Side-chain substitutions in a minibinder directed at a corrinoid adenosyltransferase

The starting design was a 74-residue minibinder that lay with its four strands and adjoining loops against a corrinoid adenosyltransferase from a Deltaproteobacteria bacterium. All structures and binding effects described here were computed, not measured, and may be mistaken.

Target sequence: MSSGHIRVYTGDGKGKTTSALGEALNTLCANKCVCVFQFMKPALRRGEELLINWFPHDLVFLPVGKPGFIHSHKVSDPSVPRHTLDMIKAERALRFAREVMHGEQYHLMILDEINMAIYFQMIPLKEVLSLIDDKPPGMNLVLTGQKAHPEVMKRAHQVIEIRNVRHYYNQGVQARMGIEY

Starting binder sequence: ERKPLLLSDGDFILVVLNRSQFEKYVEEVRRIAEELGIPMEVHEPLPGEFTLIFVASGEKARRFRERVREVLSR

Modelled complex:
Amino acid sequence: MSSGHIRVYTGDGKGKTTSALGEALNTLCANKCVCVFQFMKPALRRGEELLINWFPHDLVFLPVGKPGFIHSHKVSDPSVPRHTLDMIKAERALRFAREVMHGEQYHLMILDEINMAIYFQMIPLKEVLSLIDDKPPGMNLVLTGQKAHPEVMKRAHQVIEIRNVRHYYNQGVQARMGIEY
Amino acid sequence: ERKPLLLSDGDFILVVLNRSQFEKYVEEVRRIAEELGIPMEVHEPLPGEFTLIFVASGEKARRFRERVREVLSR
Repeated sequence: MSSGHIRVYTGDGKGKTTSALGEALNTLCANKCVCVFQFMKPALRRGEELLINWFPHDLVFLPVGKPGFIHSHKVSDPSVPRHTLDMIKAERALRFAREVMHGEQYHLMILDEINMAIYFQMIPLKEVLSLIDDKPPGMNLVLTGQKAHPEVMKRAHQVIEIRNVRHYYNQGVQARMGIEY
Repeated sequence: ERKPLLLSDGDFILVVLNRSQFEKYVEEVRRIAEELGIPMEVHEPLPGEFTLIFVASGEKARRFRERVREVLSR
């Protein structure tokens, strides 16, 4: 029996997170559970809010960058630089993602914006590669964000690059949309 | 249906609940925390997604996690 897939959405175009949420919707509509860890940006888009509202019993959305999720306000040390605190939060989130992944309650895990977290060195590449390599066979895993690392892409069954082609179209380039897809 | 999450990293303990789980479990989890002298933070970082945050170590933390895991498994 085939095992679950690993898919990477990368590139500088819009739609990476939306595409991942489309996969989440398909999973949720099949009565299966989905877990999303959102790294980096805490802002929700309207589609994300709707999905959370429609599937509160099957979808867990874990916004790593938002206050009140992965860091205690009561134990903050003001002498710790902000970027160091952000790294600690991201590494903790990855350890929680591993724990959730191996609890095997979820059919799909989405690591949203994790490619950028790796790129900005917020989390060690080695830890992410270990997580991918240790994925349970039946779970689907999706990683999103610009500038996906080559070693991450090597481990994916599919890599989808979404490019911003509006510049080419608006500059008089013949409507050859899809050339950059 | 998603289950409550009880996650730990060192002294940091996190419980993640949706609205119905929060309504069902928060008061008993609060009572356990109070009994063990562990302050509880309650947050709603996204509408309908609740997090309970605890910082504790040693035997106190072990007893807390054990009792909370039982409550959340009902």

The binder's first two strands set Leu5, Leu7, Phe12 and Leu14 against a nonpolar target surface that included Phe69, Phe96 and Val100, while binder Asp9 formed salt bridges with target Arg92 and Arg95. The amino terminus lay by target His57, and the third and fourth strands met the target segment from Gly68 to Val75. This design served as the first lead.

The first design combined Lys3Arg, in the amino-terminal loop, with Leu5Ala, in the first strand, and modeling suggested much looser binding. Lys3 had rested against target Gln105 and Leu5 against Val100, but the variant could not be placed reliably. Loss of the leucine's nonpolar bulk was a plausible, though unisolated, cause.

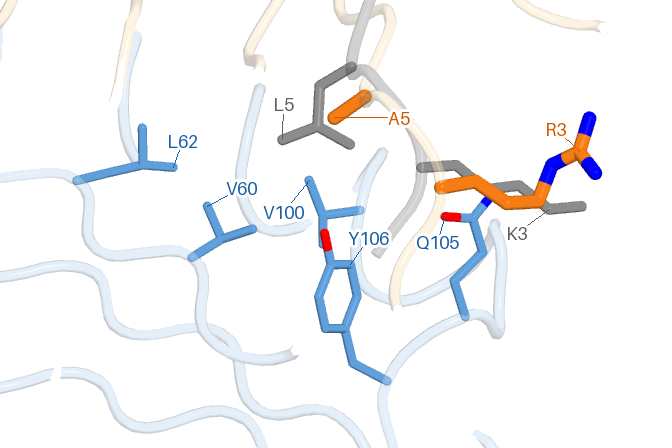
Leu5Ala and Lys3Arg near target Val100 and Gln105, with old side chains in gray, new ones in orange and target residues in blue. Here and below, any dashes link polar atoms that lie close in one sampled model; the text follows the consensus of the predictions, so the two can differ.

The predicted effect of Lys3Phe with Phe12Ser, in the second strand, was detrimental. Phe12 had been surrounded by target Ile70, His71, Ser72, Arg92 and Phe96, whereas serine reached only Arg92 and the His71 backbone. Phe3 met target His57 and Val60, and the binder shifted. Serine probably could not fill the space left by the ring.

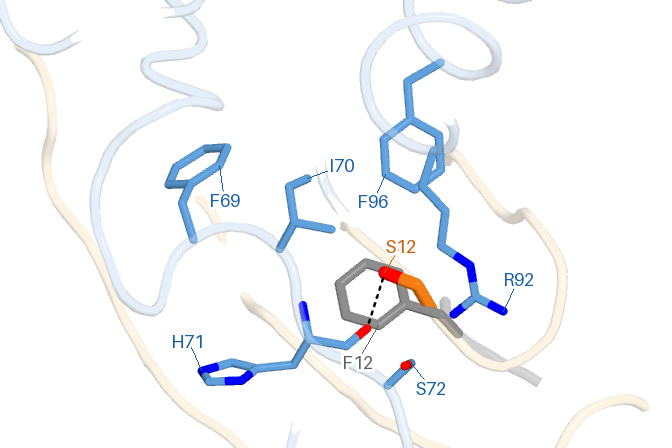
Phe12Ser beside target Ile70, His71, Arg92 and Phe96.

Following Glu41Lys, in the third strand, the target was expected to be bound less well than by the current lead. Glutamate had hydrogen-bonded to target Ser72 and the backbone of His73 and Lys74, while lysine made no lasting contact. A positive charge near target Lys74 may have been unwelcome.

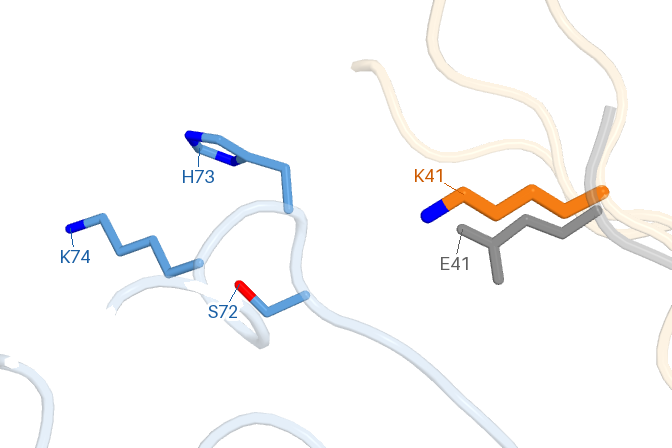
Glu41Lys beside target Ser72, His73 and Lys74.

The modeled complex suggested that Asn18Arg, in the second strand, with Ile53Glu, in the fourth, tightened binding. Asn18 had hydrogen-bonded to the target Pro56 backbone, and the longer arginine bonded to His57. Position 53 moved from target Gly68 and Ser72 to His71. Both polar side chains seemed suited to these loops, though neither could be credited alone, and both were carried forward.

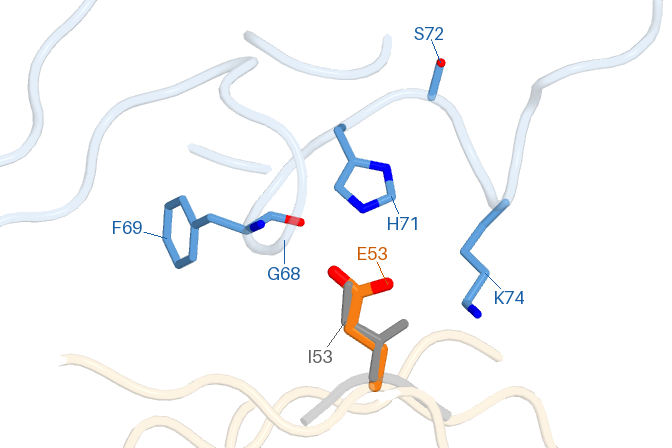
Ile53Glu near target Gly68, His71 and Ser72.

The computed effect of Glu1Met with His43Arg, in the third strand, was roughly neutral, and the current lead stood. Methionine preserved the terminal contact with target His57 and the backbone hydrogen bond to Asp58, while position 43 exchanged target Gly68 for His71.

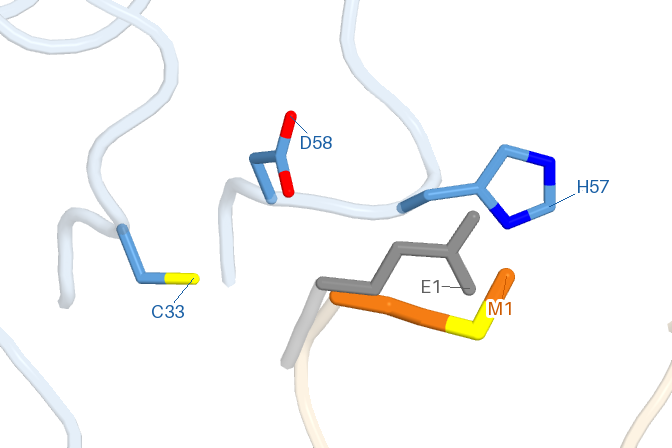
Glu1Met near target His57 and Asp58.

After Glu49Ile, in the fourth strand, the target was predicted to be bound better, and this design became the current lead. Glutamate had only grazed target Val60 and Phe61, whereas isoleucine settled against Ile52, so a nonpolar side chain probably suited this hydrophobic patch. Binder Arg2 also gained contacts with target Cys33 and Tyr106 as Glu1 withdrew.

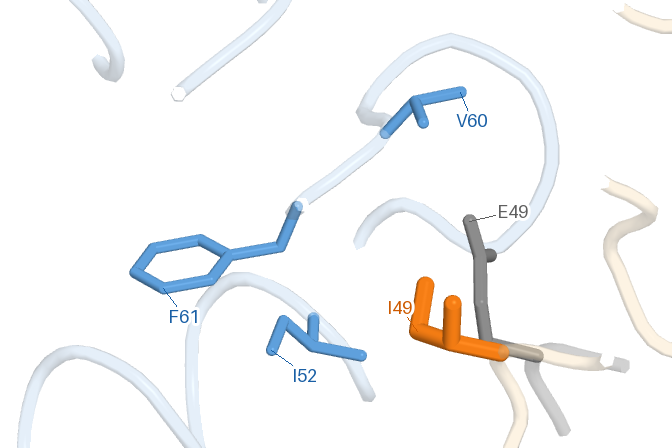
Glu49Ile among target Ile52, Val60 and Phe61.

Modeling indicated that Val16Asn, in the second strand, with Glu41Met greatly loosened binding. Position 16 still touched target Leu62, and position 41 still only brushed His71, so the contacts explained little. Placing a polar amide against leucine may have been costly.

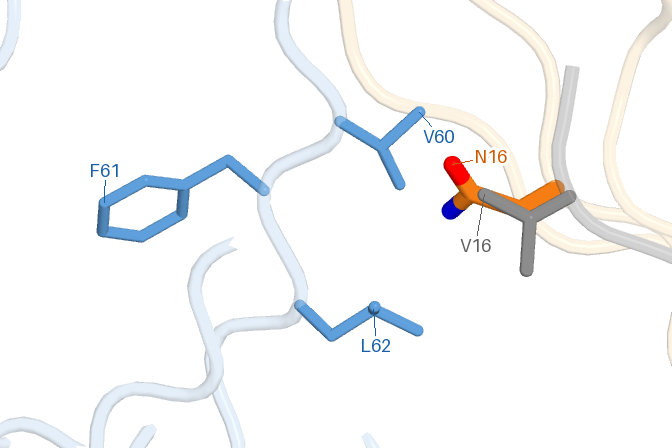
Val16Asn beside target Val60, Phe61 and Leu62.

The expected effect of Glu1Leu with Arg18Asn was unfavorable. In the current lead, Arg18 had come to hydrogen-bond with the backbone of target Ile52, Phe55, Pro56 and Leu59, and the shorter asparagine lost these bonds. Leu1 gained backbone bonds to target Pro56 and His57 and touched Val60, apparently without compensating.

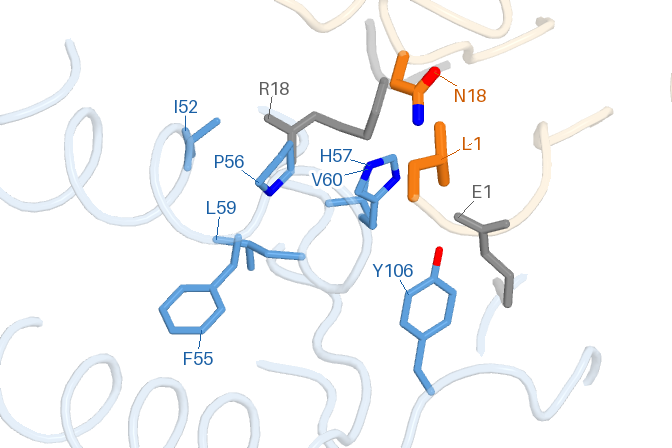
Arg18Asn and Glu1Leu around target Ile52, Phe55, Pro56, His57 and Leu59.

With Ser8Ala, in the first strand, and Thr51Asn, in the fourth, the target was expected to be bound better, and both entered the current lead. The local contacts did not explain this: position 8 lost a backbone hydrogen bond to target Glu99, and position 51 remained marginal to Phe69. The benefit may have been indirect, since binder Phe12, Glu41 and Pro45 gained contacts with target Phe69, Ser72 and Pro63, respectively.

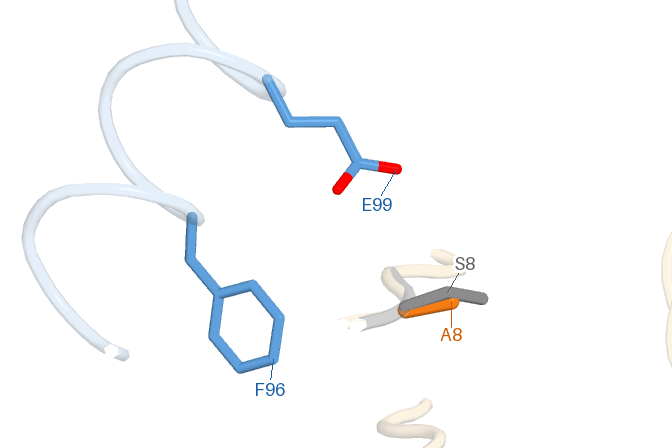
Ser8Ala near target Phe96 and Glu99.

The modeling suggested that Leu7Asp, in the first strand, with Arg18Tyr weakened binding severely. No dependable arrangement of the complex emerged. Leu7 had lain against target Phe96, Glu99 and Val100, where aspartate would bring a charge to nonpolar side chains and a like charge. Tyrosine was also unlikely to reproduce the arginine's backbone bonds, so either change could have been responsible.

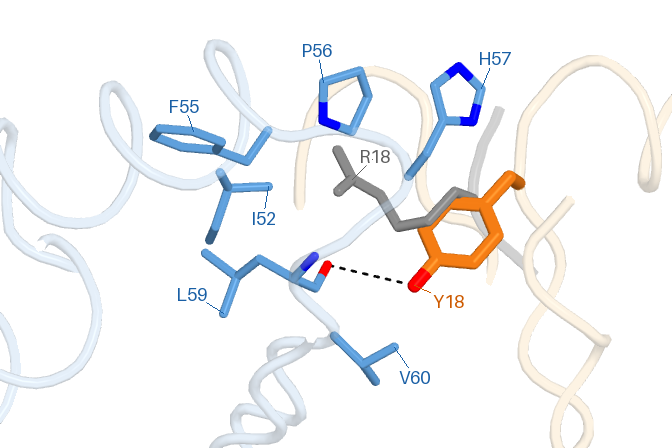
Arg18Tyr near target Ile52, Phe55, Pro56 and Leu59.

The predicted effect of Leu5Ile with Glu53Thr was strongly detrimental. Isoleucine kept target Val100 but traded Tyr106 for Val60, and threonine stayed by Gly68 without the glutamate's hydrogen bond to the Phe69 backbone. Side-chain shape or reach may have mattered, although such modest changes did not fully account for the loss.

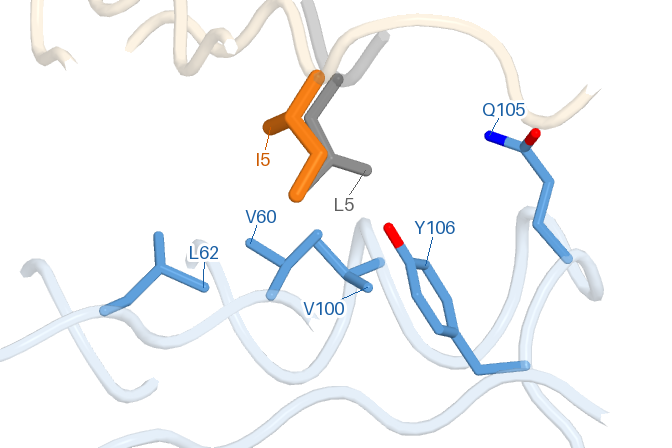
Leu5Ile among target Val60, Val100 and Tyr106.

Following Glu1Asp, the target was predicted to be bound about as well as by the current lead, which was retained. Neither acidic side chain engaged the target consistently from this terminal position.

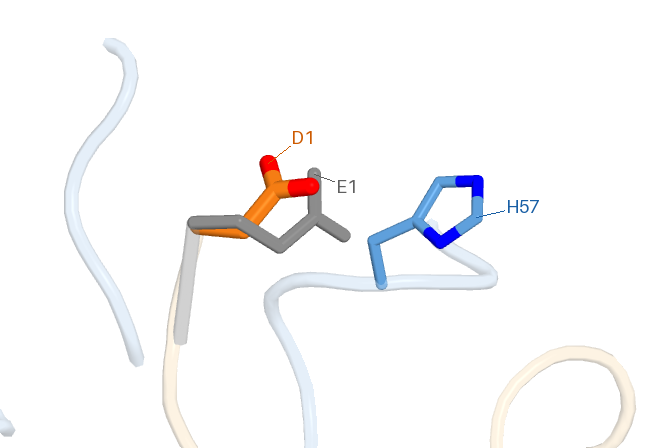
Glu1Asp near target His57.

The modeled complex suggested that Arg2Gln, in the amino-terminal loop, with Leu14Ala, in the second strand, loosened binding substantially. Glutamine remained by target His57, Val60 and Tyr106 but lost the Cys33 contact and the hydrogen bond to Tyr106. Alanine no longer reached target Phe69 and Phe96, and neighboring binder residues also lost contacts, suggesting a disturbed nonpolar center.

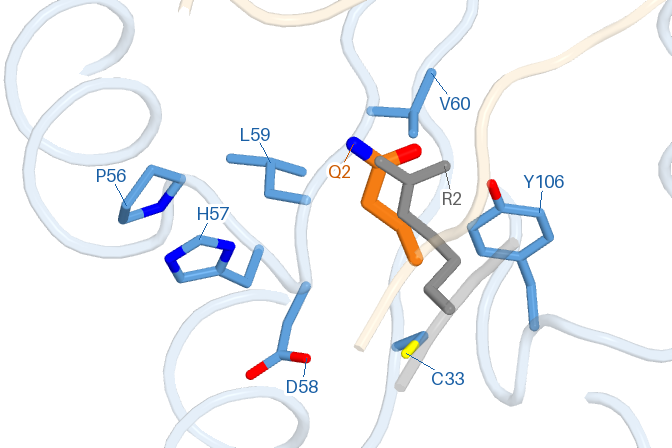
Arg2Gln near target Cys33, His57, Val60 and Tyr106.

The computed effect of Glu41Leu was about neutral, and it was not adopted. Leucine gave up the hydrogen bond to target Ser72 and scarcely met that residue. The bond therefore seemed dispensable, which favored charge as the explanation for the earlier lysine result.

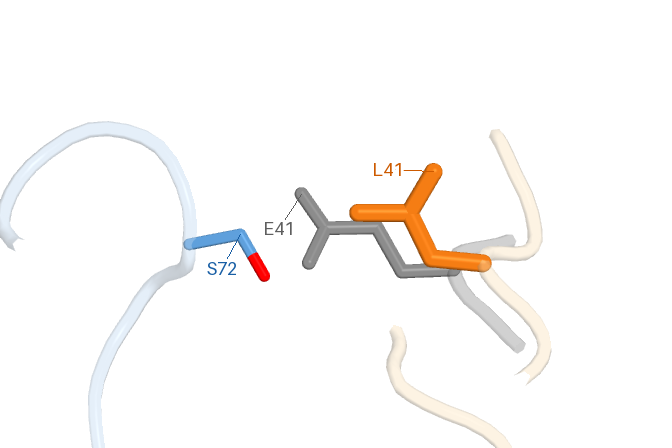
Glu41Leu beside target Ser72.

After Arg2Glu, the target was expected to be bound less well than by the current lead. Arginine had lain along target Cys33, Val60 and Tyr106, hydrogen-bonding to Tyr106 and the His57 backbone, whereas glutamate held no stable contact. It probably lacked the necessary reach and hydrogen-bond donors, and may have been repelled by target Asp58.

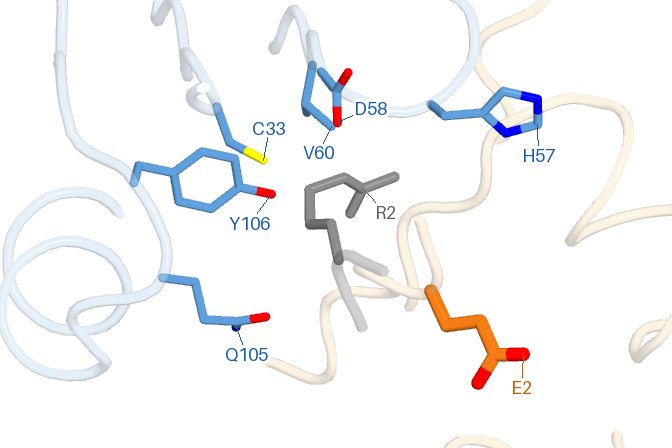
Arg2Glu near target Cys33, His57, Asp58 and Tyr106.

Modeling indicated that Val16Met with Arg18Phe greatly loosened binding. Methionine kept target Leu62 and added Val60, but phenylalanine, which has no side-chain donor, lost the bonds to the backbone around target Pro56. Binder Arg2 and Lys3 lost hydrogen bonds too. Removal of Arg18 was a likely contributor, though crowding by methionine could not be excluded.

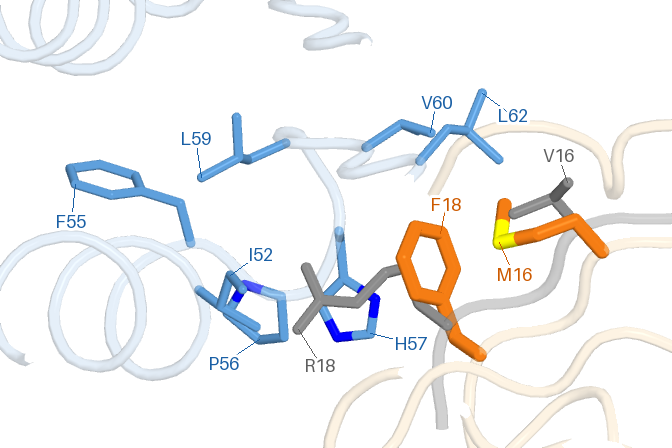
Arg18Phe and Val16Met near target Pro56, Leu59, Val60 and Leu62.

The best design overall thus carried Ser8Ala, Asn18Arg, Glu49Ile, Thr51Asn and Ile53Glu. It had a confidently modeled interface and was predicted to bind far better than the starting design.

Final binder sequence: ERKPLLLADGDFILVVLRRSQFEKYVEEVRRIAEELGIPMEVHEPLPGIFNLEFVASGEKARRFRERVREVLSR

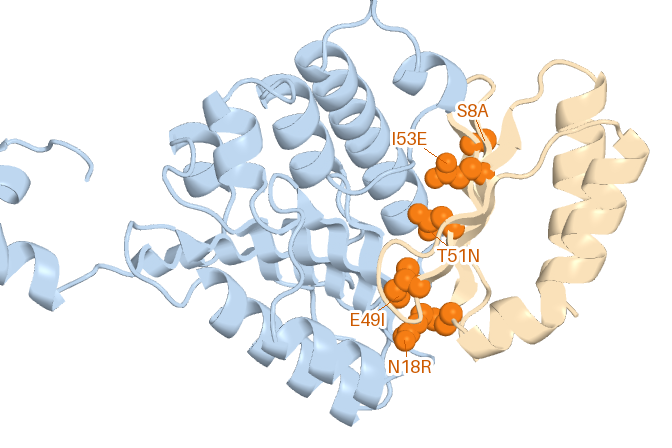
The whole final complex, with the target in pale blue, the binder in pale orange and side chains that differ from the start as orange spheres.

Taken together, the predictions favored a nonpolar center, with binder Leu5, Leu7, Phe12, Leu14 and Val16 covering target Leu62, Phe69, Phe96 and Val100, and with Ile49 joining Leu46 at target Phe61. Around it they favored long hydrogen-bond donors: Arg2 by target His57 and Tyr106, and Arg18 at the backbone around Pro56. Binder Glu53 bonded to the target Phe69 backbone, and Asp9, which was never varied, paired with Arg92 and Arg95. Position 1 appeared tolerant, and position 41 accepted leucine. The predictions argued against lysine at 41, glutamate at 2, replacing Arg18, and shrinking or adding polarity to the central side chains, although the last two lessons rested on paired substitutions.